Sequence edits to a nanobody directed at a viral NFACT RNA-binding domain protein

The target was an NFACT RNA-binding domain-containing protein from Megamimivirinae, possibly a single domain of it. Its site combined a helical surface rich in leucine and lysine with a polar loop and a short stretch of strand.

Target sequence: MDTKLVKNIVSMDTLQTLINQYAPAMDTSTIFTARFLLGRNADNNWDIYKASNQTDTIFHLDKFPSPYVIINVSIENLTSQQIMVAALLCKLKSKYKSLNNIGVLYTPVSNTLLGSKPGSFIINSNHKKCVINV

Starting nanobody (VHH) sequence: QVQLQESGGGLEQPGGSLRLSCATSGVTGIILVRGWYRQAPGKQRELVATFTILGDKDYADFVEGRFTISRDNAKNTVYLQMNGLRPEDTAVYYCHANIFNPRRTITIRYWGQGTQVTVSS

Folding the sequences together gives this model.
């Protein structure tokens, strides 16, 4: 249902909380020019994936189950603030939020295919796959 | 350097209450998660409660609504209000913090020294 996606939109308050802690002295106006979608469970991860554009960027914990975070910004146009906020969302909304360093991969949606298990995906090439630790 | 200082432990009777405090100092990064773990003699350390920077709270199943985690950002302190204490709650309670340094892209989990909670049988 189209109304399911409204619940997936990350609120401005959530984005502001993360960016205030990350870059309190920096101009944060660009964080609010993008729509961040956050998956709520394995099936819902696929819901937001299927609603995304091929040019959007998907974030996911590199080696652990997690929510998807999908930003309607191409990987070439992501700001460092957008990358950091999306990576932190993947970690903080996972059951692995208290681990030390954890890798978060990000790549264009076009570089992925849905996997065989609900909520899984496969990266079909190595170029444009990036990992940030949080 | 990051330091976590617990206080508020002690001896209590079953059904009683205690309030644990954990003051944090020396932070140069972002505190992503704060919380409480406990360790009874001969057992592994186990999660009690967490509080994330986004305001999400999580409790272990054994808490059964008896404990409440909260914070006072002005004092950089996290609390655990423990009501309805039981003998099986007897343990050393450890504060923890998961702190992220964005410049080095490294996250470190810090522990306090622990505070003893004893609930008489």
């Amino acid at each position: 249902m189209d109304t399911k996606l409204v619940k997936n939109i990350v609120s401005m308050d959530t984005l502001q909380t993360l960016i205030n802690q990350y870059a309190p002295a920096m101009d944060t106006s660009t964080i609010f020019t993008a729509r961040f979608l956050l998956g709520r469970n394995a099936d819902n991860n696929w819901d937001i994936y299927k609603a995304s554009n091929q040019t959007d960027t998907i974030f996911h914990l590199d080696k652990f189950p997690s929510p998807y975070v999908i930003i309607n910004v191409s990987i070439e146009n992501l700001t460092s603030q957008q990358i950091m906020v999306a990576a932190l969302l993947c970690k903080l909304k996972s059951k692995y939020k208290s681990l030390n360093n954890i890798g978060v991969l990000y790549t264009p949606v076009s570089n992925t295919l849905l996997g065989s298990k609900p909520g899984s995906f496969i990266i079909n090439s190595n170029h444009k796959k990036c990992v940030i630790n949080v | 350097q990051v330091q976590l200082q617990e206080s508020g432990g002690g001896l209590e009777q079953p059904g009683g209450s205690l309030r644990l405090s954990c003051a944090t100092s020396g932070v140069t990064g972002i505190i992503l998660v704060r919380g409480w773990y406990r360790q009874a003699p001969g057992k592994q350390r186990e999660l009690v409660a967490t509080f994330t920077i986004l305001g999400d709270k999580d409790y272990a199943d054994f808490v059964e609504g008896r404990f409440t985690i909260s914070r006072d950002n002005a004092k950089n302190t996290v609390y655990l209000q423990m009501n309805g204490l039981r003998p099986e709650d007897t343990a050393v309670y450890y504060c923890h913090a998961n702190i992220f340094n964005p410049r080095r892209t490294i996250t470190i989990r810090y522990w306090g020294q622990g505070t003893q909670v004893t609930v008489s049988s």

Residues were numbered sequentially along each chain, not by an antibody scheme. All structures, and the effect of every edit, were predicted computationally rather than measured.

In the starting model, the binder's Ile30 and Leu32 (CDR1), Ile53 and Leu54 (CDR2), and Phe100 and Pro102 (CDR3) lay against the target's helices. Binder Asp56 and Asp58 formed salt bridges with target Lys93 and Lys97, respectively, while CDR3 hydrogen-bonded to the loop. Each mutant was made from, and compared with, the best design so far, termed the current lead.

The first mutant changed Ile30 to Met in CDR1, and predicted affinity rose. Methionine kept the contacts with target Gln21 and Tyr22 and also reached Leu88, suggesting that a longer, flexible nonpolar chain spanned this patch better. This mutant became the current lead.

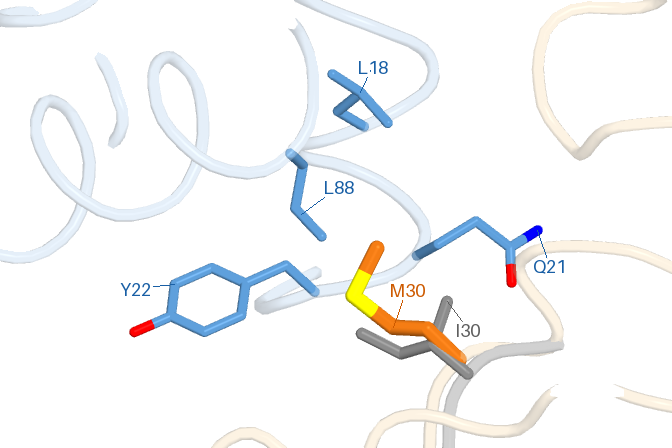
Ile30 to Met, with the old side chain in gray, the new one in orange, and target Leu18, Gln21, Tyr22 and Leu88 in blue. The close-ups each come from a single predicted structure, whose polar contacts are dashed; the text counts only contacts that most of the models share.

Ile106 to Met, in CDR3, was predicted to be neutral and was not kept. Either side chain only grazed target Asn101, so the extra reach probably had little to act on. Binder Arg109 gained packing against target Asn100 without evident benefit.

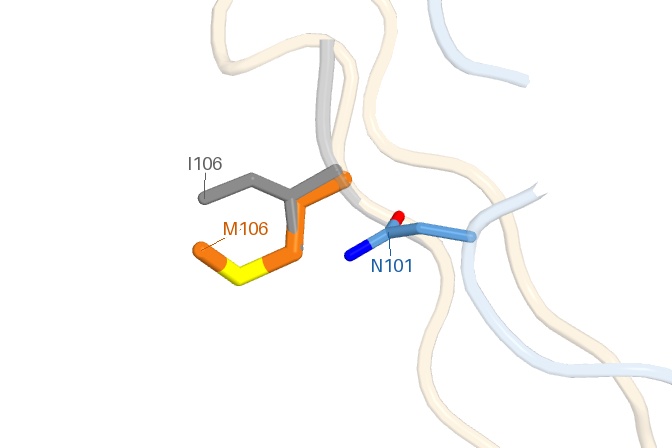
Ile106 to Met beside target Asn101.

With Leu54 to Tyr, in CDR2, predicted affinity fell sharply. Leucine had nestled among target Thr14, Leu18 and Leu92, where a bulky ring with a polar tip may not have fitted. The mutant could not be placed reliably on the target, so its own contacts were unknown.

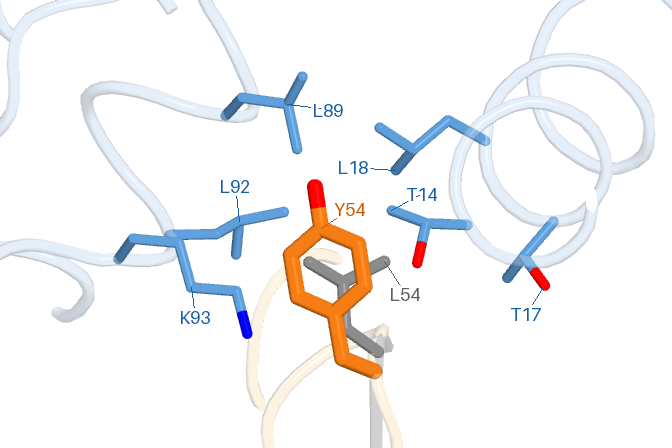
Leu54 to Tyr, overlaid on the earlier pose, near target Thr14, Leu18 and Leu92.

Next door, Ile53 to Pro was predicted to destabilize the complex severely. Isoleucine had rested against target Gln21 and Leu92, and no dependable pose emerged with proline. Its compact ring could have both reduced that packing and distorted the CDR2 backbone.

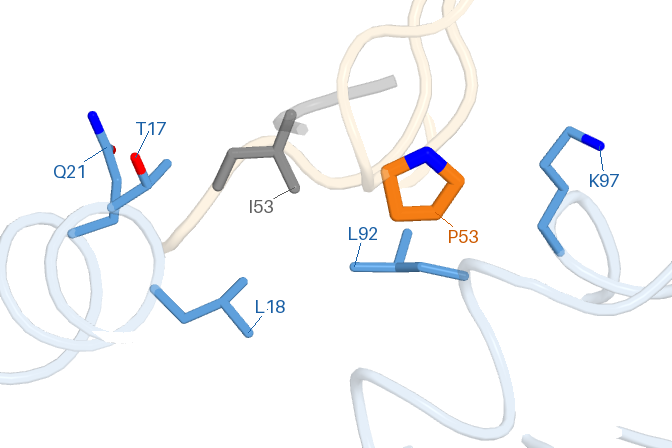
Ile53 to Pro, overlaid on the earlier pose, near target Gln21 and Leu92.

A mutant combining Leu32 to Thr, Ile53 to Ser, Leu54 to Ile and Ile106 to Tyr had much lower predicted affinity. Its placement was uncertain. Small polar residues at binder positions 32 and 53 plausibly covered target Leu88 and Leu92 poorly, although no single edit could be blamed.

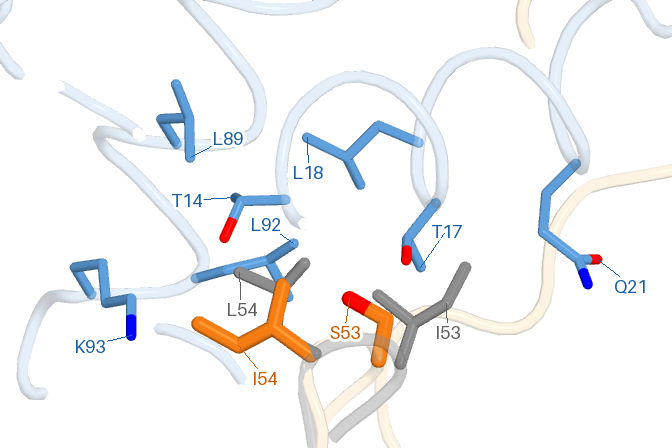
Leu54 to Ile and Ile53 to Ser, overlaid on the earlier pose, near target Leu18, Gln21 and Leu92.

Leu32 to Asn, alone in CDR1, made the modelled interaction far weaker. Leucine had lain against target Leu88, and the mutant found no well-defined position. Because asparagine is similar in size, the likelier problem was a polar amide facing a hydrophobic surface.

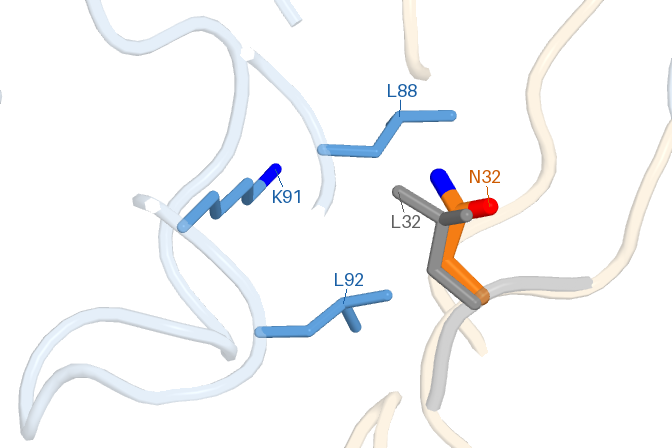
Leu32 to Asn, overlaid on the earlier pose, near target Leu88, Lys91 and Leu92.

Leu32 to Ile left predicted affinity about the same. Isoleucine retained target Leu88 and added Lys91 and Leu92. Elsewhere, binder Thr105 met target Ile132, but binder Ile53 lost target Leu92. The hydrophobic swap seemed to redistribute packing without improving it, and the current lead kept leucine.

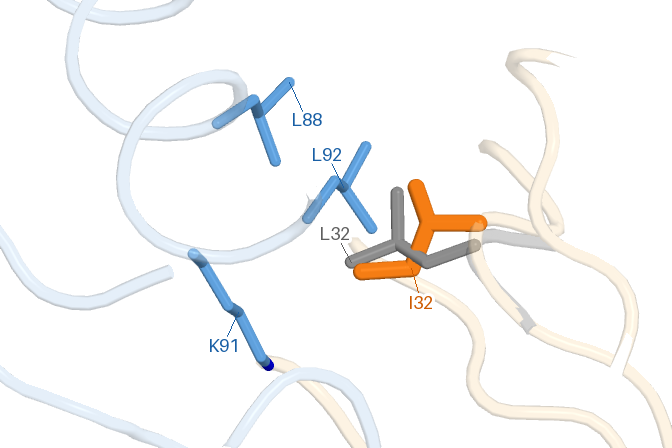
Leu32 to Ile with target Leu88, Lys91 and Leu92.

Together, Met30 to Leu, Leu32 to Met, Thr52 to Val and Thr107 to Val were predicted to be strongly deleterious. In the current lead, Thr107 hydrogen-bonded to the backbone of target Val134, which a valine side chain cannot do. The other edits altered residues touching target Gln21, Tyr22, Leu88 and Lys97, however, and with no trustworthy pose the cause remained open.

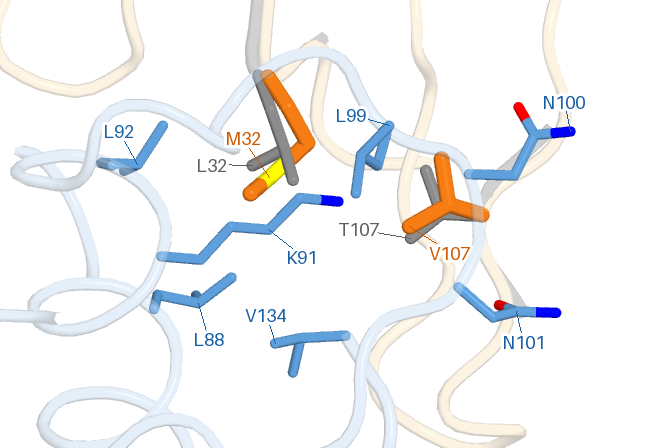
Thr107 to Val and Leu32 to Met, overlaid on the earlier pose, near target Leu88, Asn100, Asn101 and Val134.

Met30 to Gln, Leu32 to Ile, Thr50 to Leu and Arg109 to Glu jointly lowered predicted affinity. Gln30 kept target Tyr22 and hydrogen-bonded to the Leu18 backbone, but lost Gln21 and Leu88. Ile32 touched target Leu92 instead of Leu88, Leu50 leaned on target Lys97, and Glu109 lay against target Asn100 without the former backbone hydrogen bond. Among other shifts, binder Asn98 lost its bond to the backbone of target Leu99. Uncovering Leu88 and loosening the hold on the loop may have outweighed the new contacts.

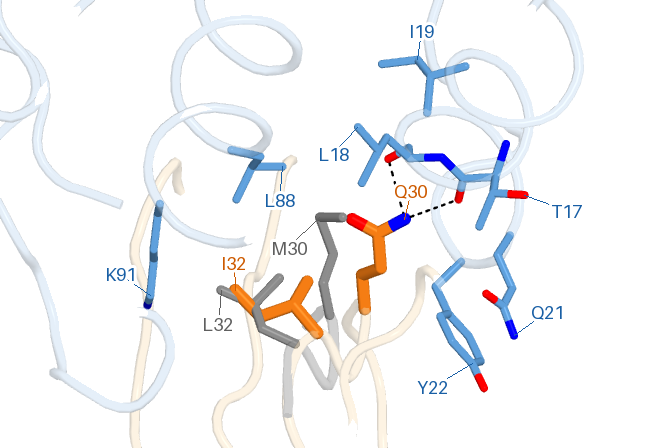
Met30 to Gln and Leu32 to Ile with target Leu18, Gln21, Tyr22 and Leu88.

When Thr52 to Ser, Leu54 to Ile, Asp56 to Tyr and Arg109 to Ala were combined, predicted affinity fell steeply. No clear binding arrangement remained. Removing the charge that paired with target Lys93 was one possible cause, as was reshaping the CDR2 side chains that met target Leu18, Leu92 and Lys97.

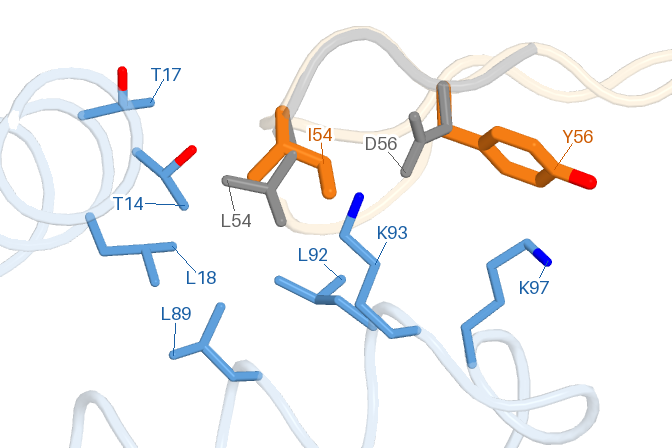
Leu54 to Ile and Asp56 to Tyr, overlaid on the earlier pose, near target Leu18, Leu92 and Lys93.

Another mutant carried Val33 to Lys, Asp56 to Tyr, Thr107 to Ser and Arg109 to Lys, and its modelled interaction was much weaker. It gave up the partner of target Lys93 and put a positive charge where binder Val33 had touched target Lys97. Both changes seemed ill-suited to a lysine-rich surface, but neither was isolated and the pose was unresolved.

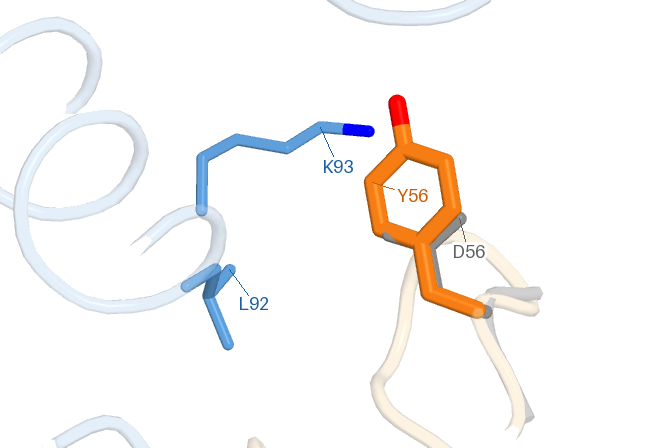
Asp56 to Tyr, overlaid on the earlier pose, near target Leu92 and Lys93.

The set of Met30 to Leu, Thr52 to Tyr, Leu54 to Asp and Pro102 to Leu was predicted to destabilize the complex greatly. Its contacts could not be assigned. A carboxylate facing target Leu18 and Leu92 may have been costly, as may extra bulk beside target Lys97 or loss of the proline that sat against target Tyr22.

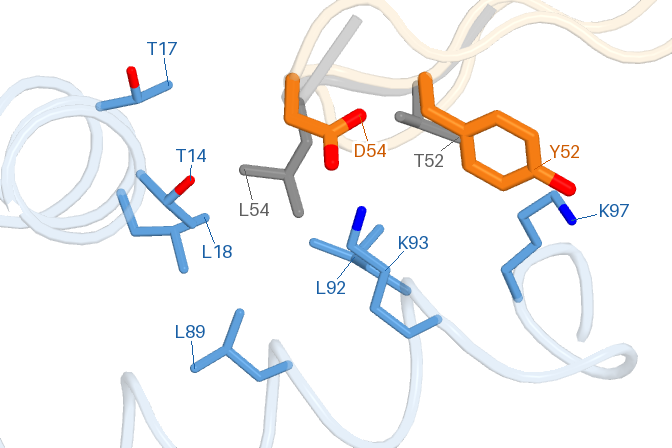
Leu54 to Asp and Thr52 to Tyr, overlaid on the earlier pose, near target Leu18, Leu92 and Lys97.

With Ile31 to Leu and Arg34 to Thr in CDR1, plus Arg103 to Ala and Ile106 to Val in CDR3, the modelled interaction got stronger. Contacts did not explain this: before and after, positions 31, 34 and 103 had no consistent partner, and 106 only brushed target Asn101. Shedding arginines might have eased repulsion from the target's lysines, but no edit could be credited individually. All were carried forward, with Met30, in the current lead.

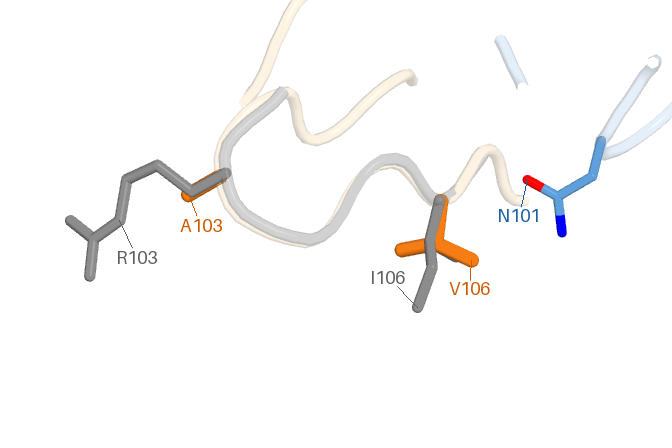
Ile106 to Val and Arg103 to Ala with target Asn101.

On this background, Leu54 to Thr, Asp58 to Thr, Phe100 to Tyr and Arg109 to His gave far lower predicted affinity. The edits shrank the side chain lying on target Thr14, Thr17, Leu18 and Leu92, removed the charge paired with target Lys97, and added a hydroxyl to the ring touching target Met84 and Val134. The resulting pose was unreliable, and any of the edits could have contributed.

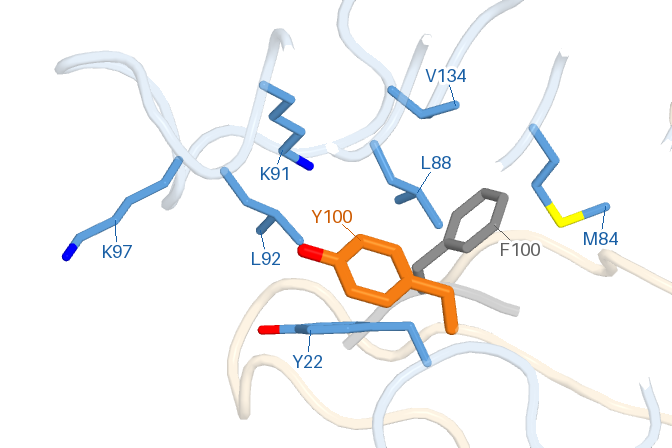
Phe100 to Tyr with target Tyr22, Met84, Leu88 and Val134.

Ile53 to Asp was predicted to be highly deleterious. The binder no longer settled convincingly on the target. As with proline, the nonpolar branch that met target Gln21 and Leu92 was gone, and burying a charge there would probably have added a further penalty.

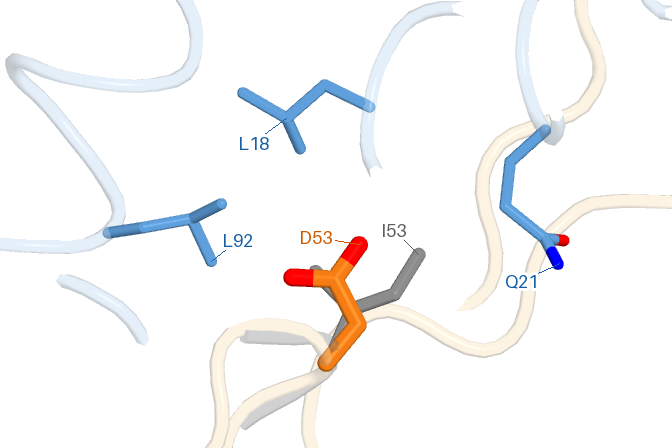
Ile53 to Asp, overlaid on the earlier pose, near target Leu18, Gln21 and Leu92.

After Arg109 to Asn, in CDR3, predicted affinity was essentially unchanged. Asparagine preserved the hydrogen bond to the backbone of target Ser98 and the bond from its own backbone to target Asn100. It added further bonding and packing with Asn100, and binder Leu32 reached target Lys91, but these brought no clear gain. The current lead retained arginine.

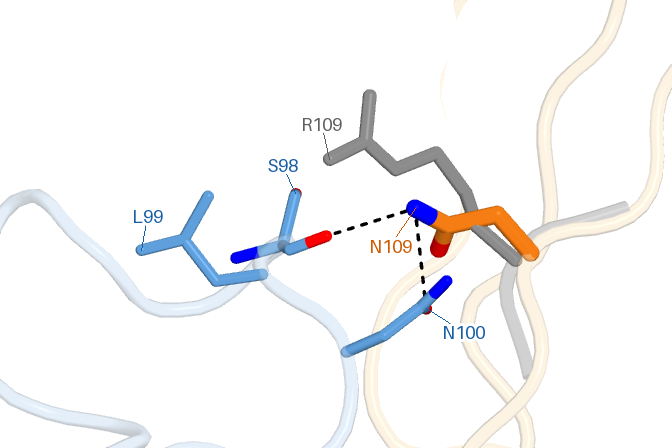
Arg109 to Asn with target Ser98, Leu99 and Asn100.

At the same position, Arg109 to Tyr made the modelled interaction far weaker. Tyrosine bonded to the backbone of target Ser98 and Leu99 and lay against Ser98 and Asn100, while binder Leu32 and Thr107 also gained contacts. However, the bond from the backbone of position 109 to target Asn100 disappeared, as it had in the mutant containing Glu109. That loss may have mattered, though the contacts did not readily explain so large a fall.

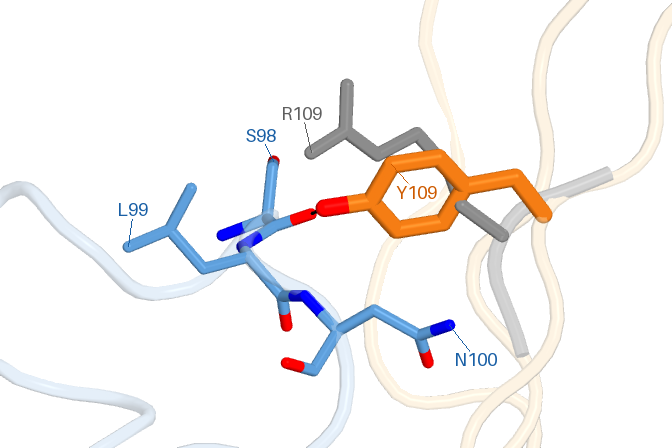
Arg109 to Tyr with target Ser98, Leu99 and Asn100.

For Leu32 to Lys, predicted affinity was much lower. No credible pose was obtained. As with asparagine, a polar group replaced the hydrophobic partner of target Leu88, and its charge may also have been repelled by nearby target Lys91.

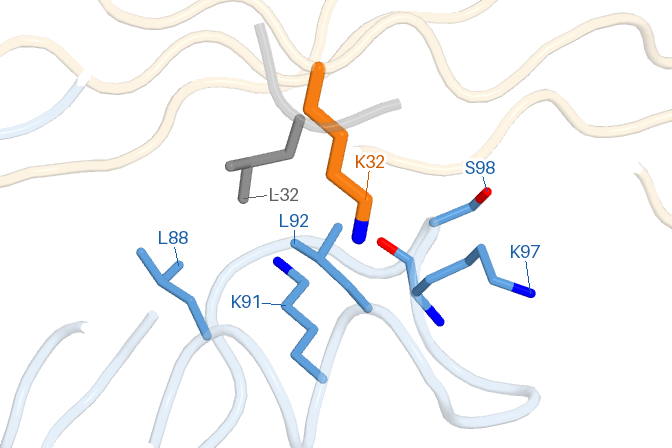
Leu32 to Lys, overlaid on the earlier pose, near target Leu88, Lys91 and Lys97.

The best design overall carried Ile30 to Met, Ile31 to Leu, Arg34 to Thr, Arg103 to Ala and Ile106 to Val. Its predicted affinity was far higher than that of the starting nanobody, although its interface was modelled with only moderate confidence.

Final sequence: QVQLQESGGGLEQPGGSLRLSCATSGVTGMLLVTGWYRQAPGKQRELVATFTILGDKDYADFVEGRFTISRDNAKNTVYLQMNGLRPEDTAVYYCHANIFNPARTVTIRYWGQGTQVTVSS

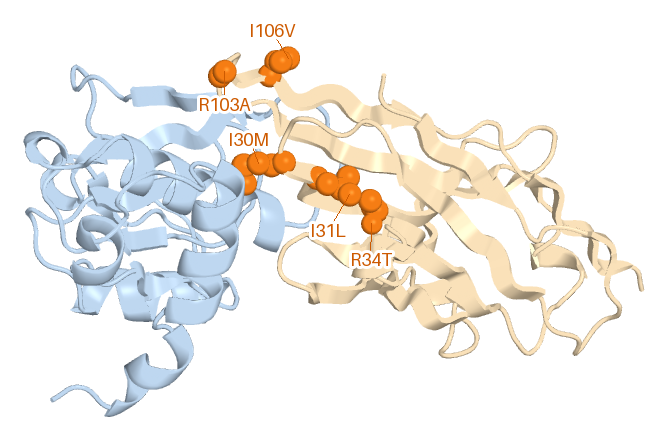
The whole final complex, with the target in pale blue, the binder in pale orange and side chains that differ from the start as orange spheres.

Taken together, the predictions favored aliphatic binder side chains over the target's helices: methionine at 30 to span Gln21, Tyr22 and Leu88, leucine or isoleucine at 32 against Leu88, and isoleucine at 53 and leucine at 54 around Leu92. At the target's loop, they favored arginine or asparagine at binder position 109, both of which preserved the backbone bond to Asn100. The best design also kept Asp56 and Asp58 opposite target lysines, Phe100 and Pro102 on hydrophobic surface, and hydrogen bonds from Asn98 and Thr107, though none of these was tested alone.

The predictions argued against asparagine or lysine at binder position 32, proline or aspartate at 53, and tyrosine at 54 or 109. Every mutant that altered several firm contacts at once also fared worse. They favored leaving the hydrophobic core intact, extending it modestly at position 30, and exploring neighboring CDR positions that made little or no contact with the target.